Nanobody designs against CRISPR-associated endoribonuclease Cas2 from Haliscomenobacteraceae

Target sequence: MHLISYDIQDDALRLQLAKLLIQFGLHRIQYSVFMGRLKASRLPKLQKALQSLQAGKRWHSEDSIMLLPLHQYSEDNLEFIGPLPDRWLEITEKIHTLIL

Starting nanobody, numbered sequentially along the chain: QVQLVESGGGSVQAGGSLRLSCAASGKIDDVFSVGWFRQAPGKEREGVAALIVIADMTYYADSVKGRFTVSLDNAKNTVYLQMNSLKPEDTALYYCAALNYFTADPLDPSDYDYWGQGTQVTVSA

All structures and changes in binding described here are computed predictions, not measurements.

Design 1. Introducing F32→Y in the binder's CDR1 is predicted to lower binding relative to the starting nanobody, which serves as the baseline. Tyrosine adds a polar hydroxyl to the aromatic ring. Neither molecule is placed reliably on the target, so the loss cannot be traced to a contact.

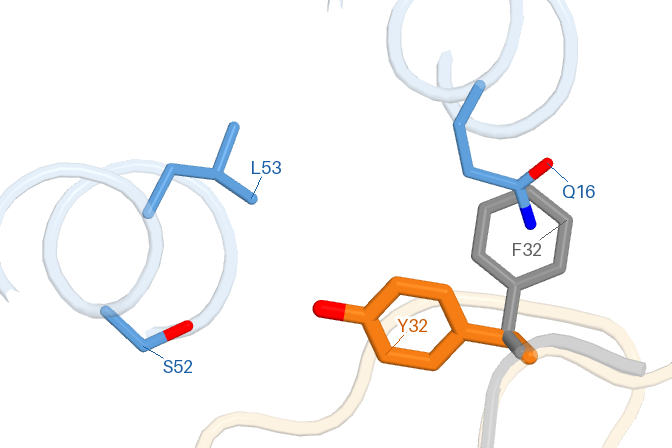
F32→Y near target Q16, S52 and L53, with the old binder laid onto the new pose, the old side chain gray, the new one orange and target residues blue. Dashes in these pictures mark polar contacts in a single prediction; the text counts only contacts that most of the models share.

Design 2. As far as predicted binding goes, A55→S in the binder's CDR2 is detrimental. The side chain stays small but becomes polar. A nonpolar group may suit this position better, though the pose is too uncertain to show why.

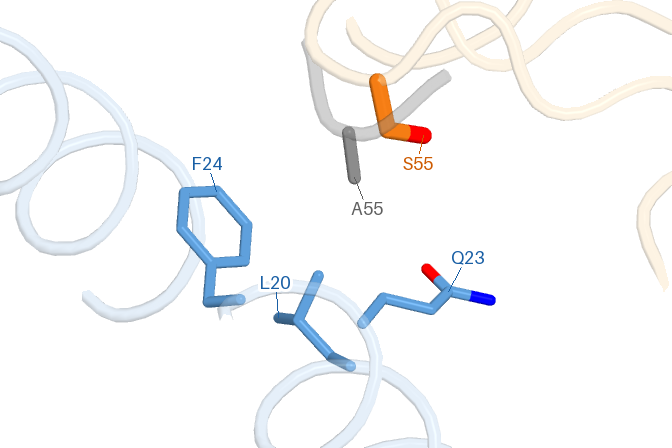
Binder A55→S with target L20, Q23 and F24.

Design 3. Predicted affinity after D111→N in CDR3 is reduced. Asparagine keeps the shape of aspartate without its negative charge, which suggests that the charge is useful. No dependable pose identifies a partner for it.

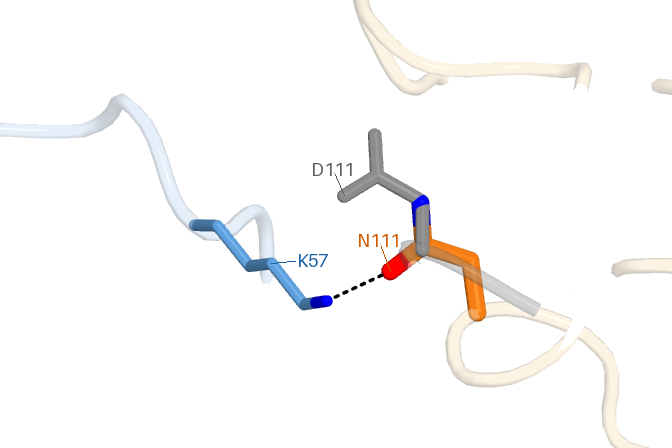
D111→N with target K57.

Design 4. Introducing I54→V + Y59→W in CDR2 is expected to weaken binding. One substitution shortens an aliphatic side chain and the other enlarges an aromatic one. Their effects cannot be separated, and the binder's placement remains unresolved.

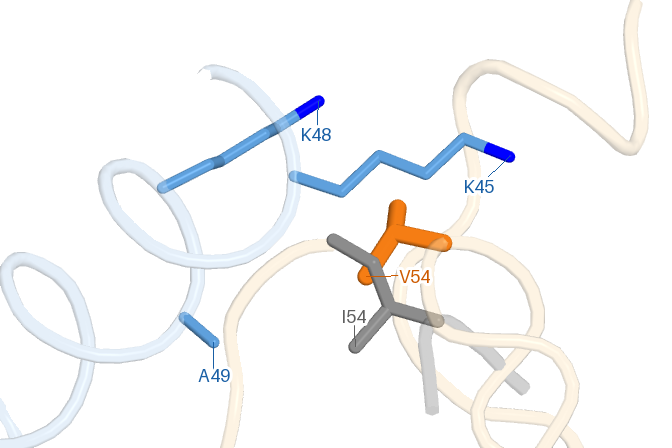
I54→V with target K45, K48 and A49.

Design 5. For modelled binding, F102→E in CDR3 is unfavorable. A large hydrophobic ring gives way to a carboxylate, which is costly to bury. That is a plausible cause, but there are no trustworthy contacts to confirm it.

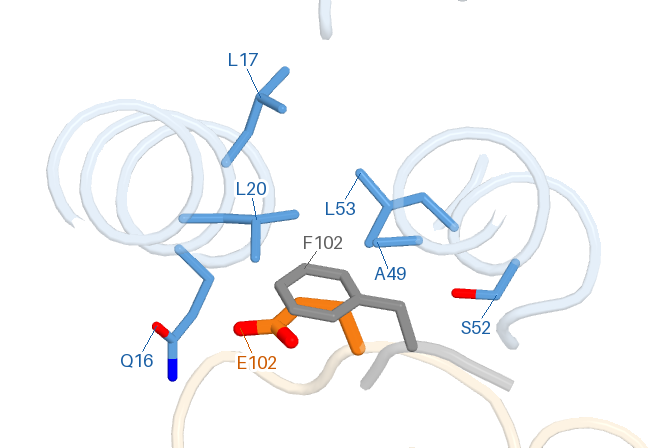
F102→E with target Q16, L17, L20, A49, S52 and L53.

Design 6. Predicted affinity after D56→E + Y59→F in CDR2 is about the same. Both are conservative substitutions, keeping the charge at 56 and the ring at 59. Each may be tolerated, or their effects may cancel. The pose is still uncertain, and the baseline stays.

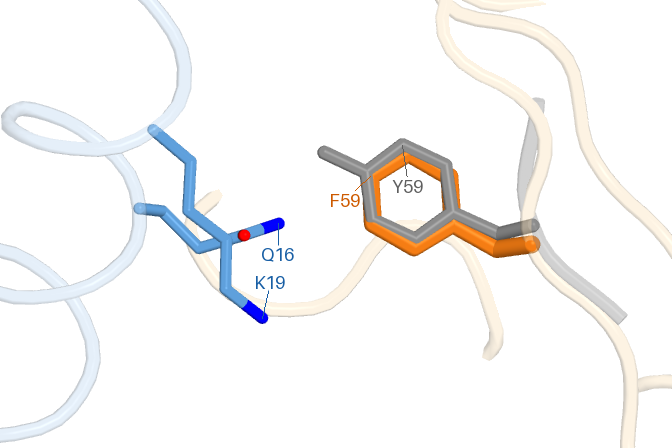
Y59→F with target Q16 and K19.

Design 7. Introducing S110→G in CDR3 should, by prediction, leave binding roughly as it is. Glycine removes the hydroxyl and frees the backbone. Neither seems to matter much in a binder that has yet to settle on a site, and the substitution is not kept.

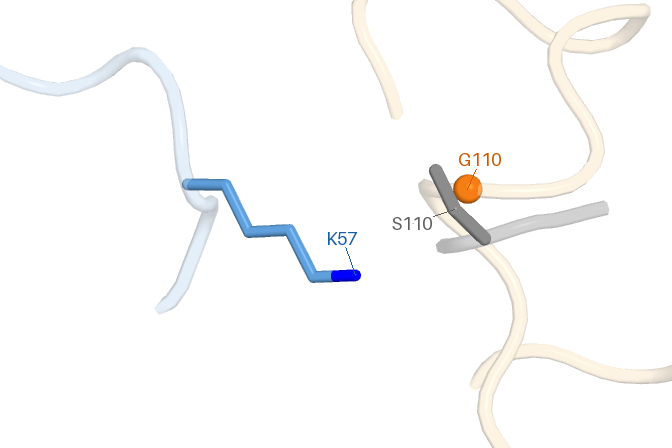
S110→G with target K57.

Design 8. In terms of computed binding, I54→T is detrimental. Threonine keeps the branching next to the backbone but is smaller and more polar. The loss may reflect a need for hydrophobic bulk in this part of CDR2, although no reliable pose supports that reading.

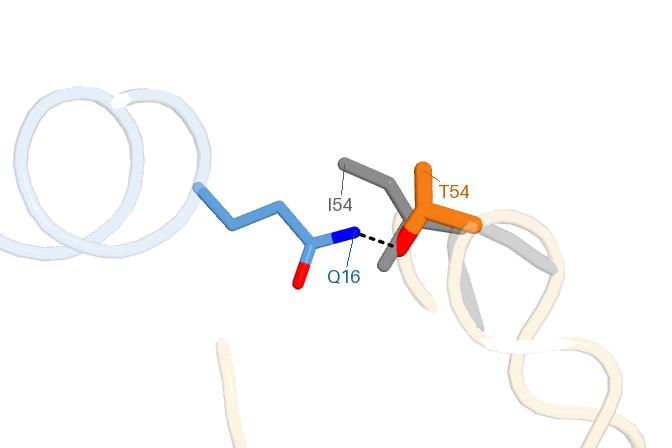
I54→T near target Q16, with the old binder laid onto the new pose.

Design 9. Modelled affinity after I54→L is reduced. Leucine matches isoleucine in size and hydrophobicity but branches farther from the backbone. With placement still uncertain, the results so far only suggest that position 54 depends on isoleucine's particular shape as well as its bulk.

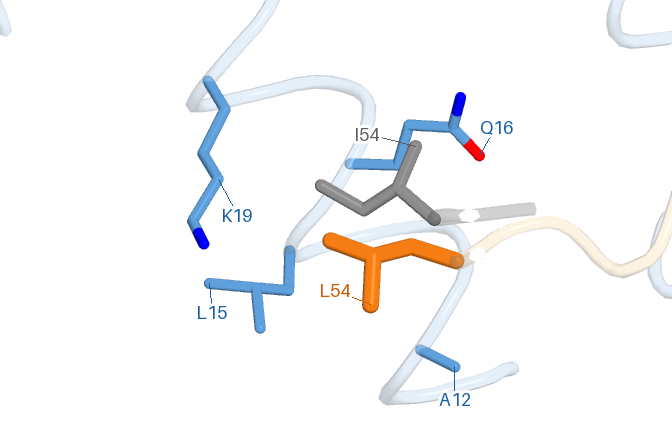
I54→L with target A12, L15, Q16 and K19.

Design 10. Introducing Y59→S is predicted to lower binding. Serine retains a hydroxyl but loses the ring and its reach. Phenylalanine is tolerated in design 6, alongside another substitution, so the ring may be the useful part. No contacts can be assigned to check this.

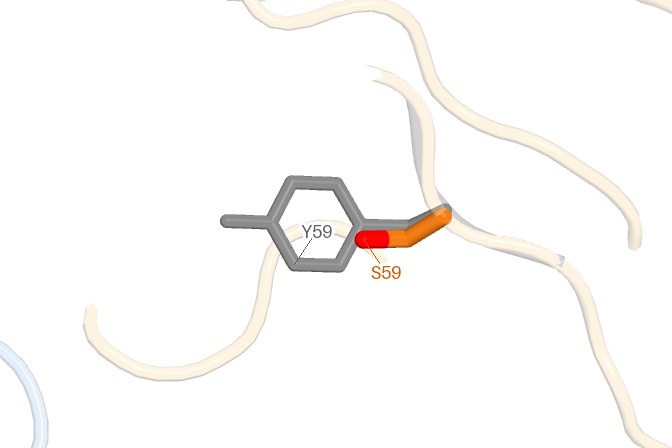
Y59→S, with the old binder laid onto the new pose and no target residue close enough to draw.

Design 11. Where predicted binding is concerned, F32→R is harmful. It puts a long, positively charged side chain in place of a hydrophobic ring. Like design 1, it makes position 32 more polar and fares worse, again without a dependable pose.

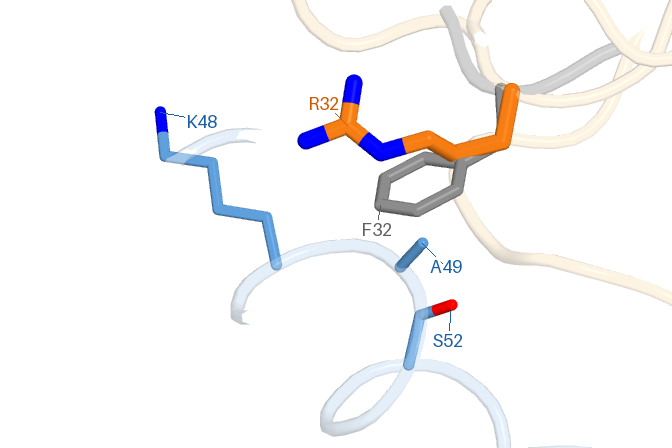
F32→R with target K48, A49 and S52.

Design 12. Predicted affinity after F32→L is improved, and the binder now takes a defined position on the target. L32 itself only grazes target K48 and S52, so its direct contacts hardly explain the gain. Given the tyrosine and arginine results, a smaller, nonpolar side chain may help the loops adopt a shape that fits. This design becomes the baseline.

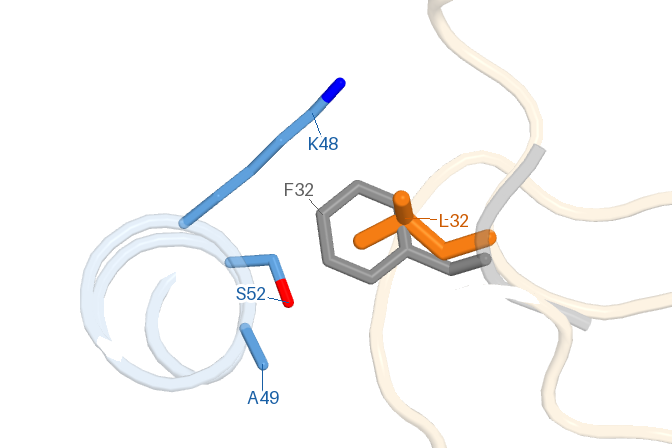
F32→L with target K48, A49 and S52.

Design 13. Introducing Y101→Q + F102→V in CDR3 is expected to raise binding. Y101 lies against target S52, A55 and G56, whereas Q101 rests on target A55 and hydrogen bonds to its backbone. F102 touches target Q16, L20 and L53, while the smaller V102 sits against A49, S52 and L53. Both keep a backbone hydrogen bond with S52.

Elsewhere, binder D30 and V31 come to rest on target K48 and S52 respectively, and binder D56 gains a backbone hydrogen bond with target Q23. Binder Y59 and A104 stop packing against target Q16, as does binder D105 against target R58. Valine may let the loop seat more closely on the helical surface, but neither substitution can be credited alone. Both pass into the baseline.

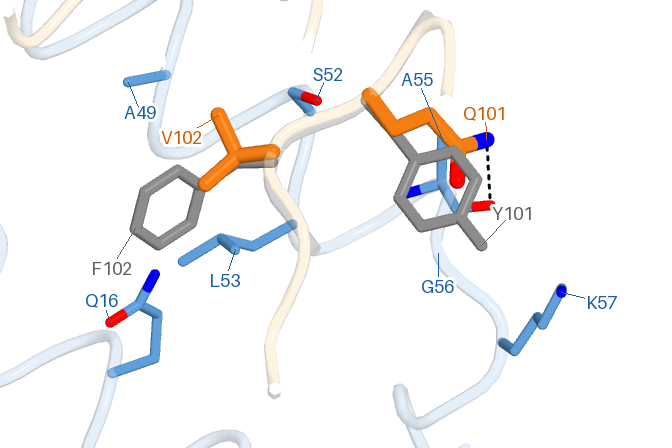
Y101→Q + F102→V with target Q16, A49, S52, L53, A55, G56 and K57.

Design 14. As far as predicted binding goes, D30→E in CDR1 is beneficial. D30 lies against target K48 and forms a salt bridge with it, but the longer E30 makes no lasting contact. Binder D29 also loses its salt bridge to K48, and binder V31 leaves target K48 and S52, while binder Q101 gains contact with S52. These changes, mostly losses, do not explain the improvement, though they suggest that pairing charges with K48 is dispensable. E30 joins the baseline.

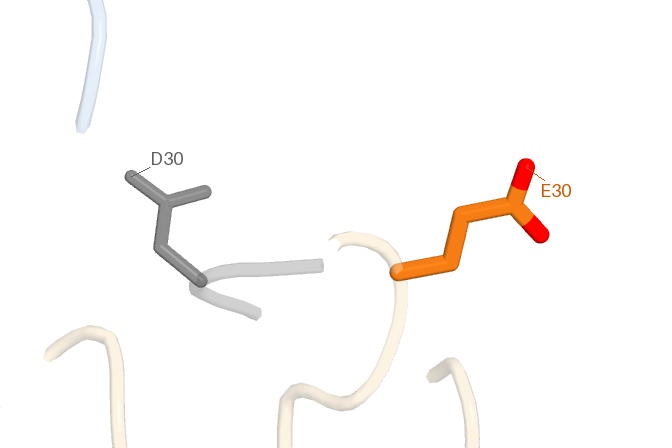
D30→E, with the old binder laid onto the new pose and no target residue close enough to draw.

Design 15. Computed affinity after Q101→Y is improved. Q101 in the baseline touches target S52 and A55, and the restored tyrosine also covers G56, where the target helix gives way to a loop. A flat ring probably suits these small residues, which leave the backbone accessible. The gain comes despite a lost salt bridge between binder D108 and target R58. It also hints that V102 is the helpful part of design 13, although the background has since changed. Y101 is carried into the baseline.

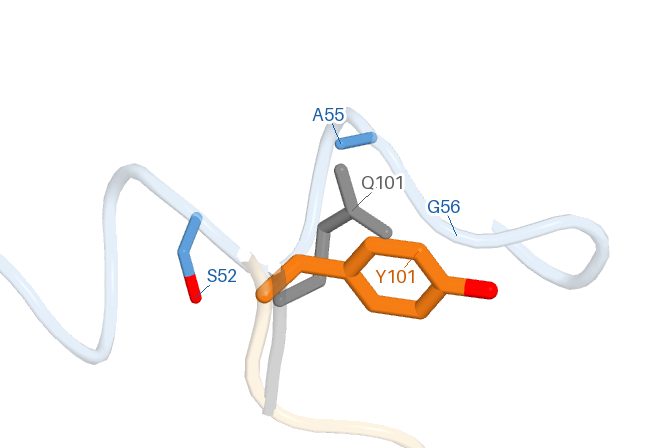
Q101→Y with target S52, A55 and G56.

Design 16. Introducing Y101→S is predicted to lower binding. Serine reaches only target S52, leaving target A55 and G56 uncovered. Binder D29 loses its backbone hydrogen bond with target K48, binder D105 its packing against target R58, and binder D111 its salt bridge to target K57. Binder E30 and V31 gain contact with K48, E30 through a salt bridge too, but this does not compensate. With both glutamine and serine trailing tyrosine, broad coverage appears to be what position 101 needs.

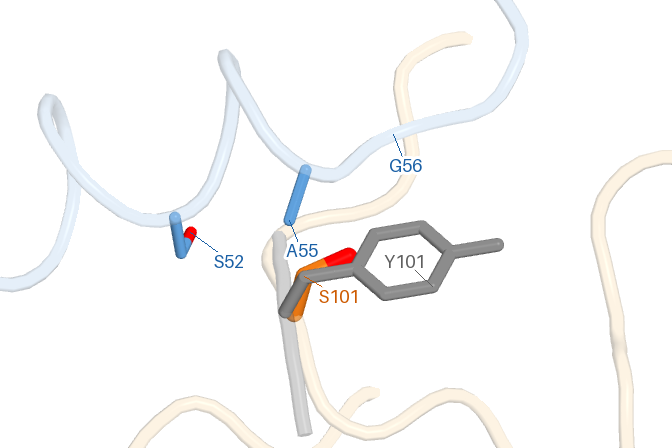
Y101→S with target S52, A55 and G56.

Design 17. For modelled binding, Y59→S is detrimental on this baseline, as it is in design 10. Here the contacts offer a reason: Y59 hydrogen bonds to target Q16, and S59 has no persistent partner. Serine is presumably too short to carry its hydroxyl across the gap. The comparison does not separate the value of that bond from the value of the ring.

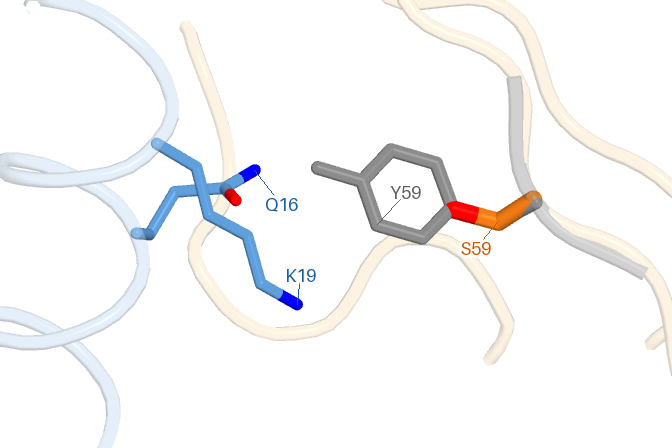
Y59→S with target Q16 and K19.

Design 18. Predicted affinity after D56→N + V102→I is greatly reduced. In CDR2, D56 makes a backbone hydrogen bond with target Q23, which N56 merely brushes. In CDR3, I102 keeps valine's contacts with target A49 and L53 and its backbone hydrogen bond with S52, and also reaches L20. Binder D105 no longer lies against target R58. The extra bulk may push the loops out of position, but D56→N could also account for the loss.

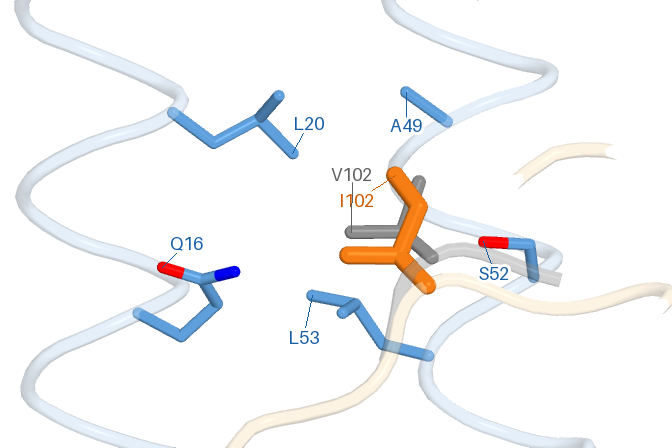
V102→I with target Q16, L20, A49, S52 and L53.

Design 19. Introducing V102→I + D111→E in CDR3 is expected to lower binding sharply. I102 adds packing against target L20 and S52 to valine's contacts, and binder A104 gains contact with target A12. The salt bridge from D111 to target K57 fades to a glancing contact with E111, even though the charge is kept. Isoleucine is common to both large losses, which makes it a suspect, but it is never tested alone.

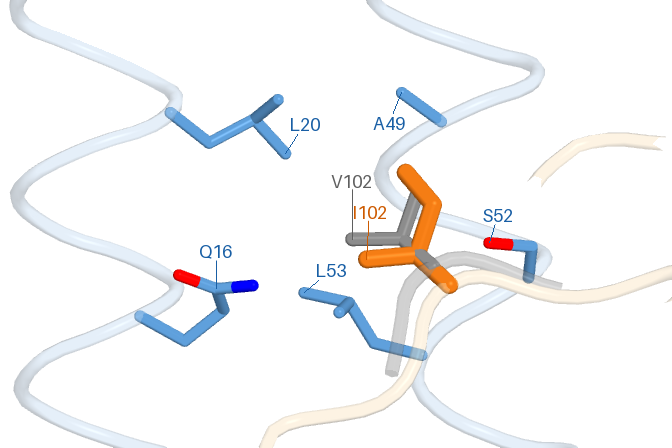
V102→I with target Q16, L20, A49, S52 and L53.

The best overall is design 15, which carries D30→E + F32→L + F102→V, with Y101 back as it starts. It is predicted to bind far better than the starting nanobody, and its interface is modelled with confidence.

Final sequence: QVQLVESGGGSVQAGGSLRLSCAASGKIDEVLSVGWFRQAPGKEREGVAALIVIADMTYYADSVKGRFTVSLDNAKNTVYLQMNSLKPEDTALYYCAALNYVTADPLDPSDYDYWGQGTQVTVSA

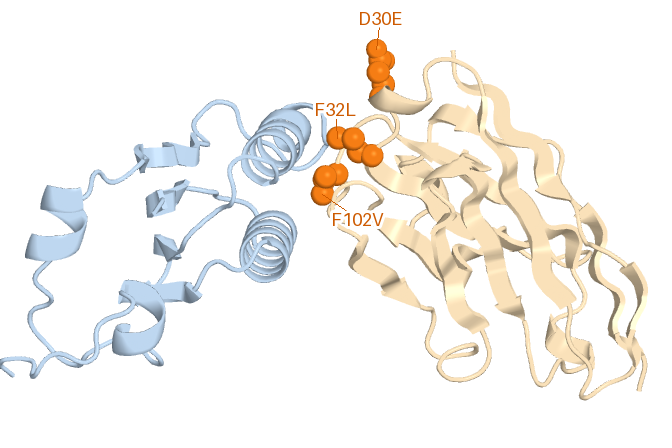
The whole final complex, with the target pale blue, the binder pale orange and side chains that differ from the start as orange spheres.

The predictions favor a binder that covers the target's helical surface around Q16 to F24 and K45 to A55, along with the loop that follows. In CDR3, they favor compact, hydrophobic V102 against target A49 and L53, and aromatic Y101 across target S52, A55 and G56. Binder V102 and T103 make backbone hydrogen bonds with target S52 and Q16 respectively, and binder A104 rests on target L13. The short acidic side chains of binder D105 and D111 pair with target R58 and K57.

In CDR2, the predictions favor keeping I54 against target K45, K48 and A49, a small nonpolar A55 against target F24, and Y59 within reach of target Q16. Binder A55 and D56 make backbone hydrogen bonds with target Q23, and binder M57, never varied, lies along target K19, L20 and Q23. In CDR1, leucine is preferred at 32 and glutamate at 30, for reasons that seem indirect, while D29 makes a backbone hydrogen bond with target K48.

The predictions disfavor aromatic or charged residues at binder position 32, serine at 55, 59 or 101, threonine or leucine at 54, glutamate at 102 and asparagine at 111. V102→I, D56→N and D111→E warrant caution, though their large predicted losses come only in combinations. Salt bridges to target K48 and extra contact with target L20 do not track with better predicted binding.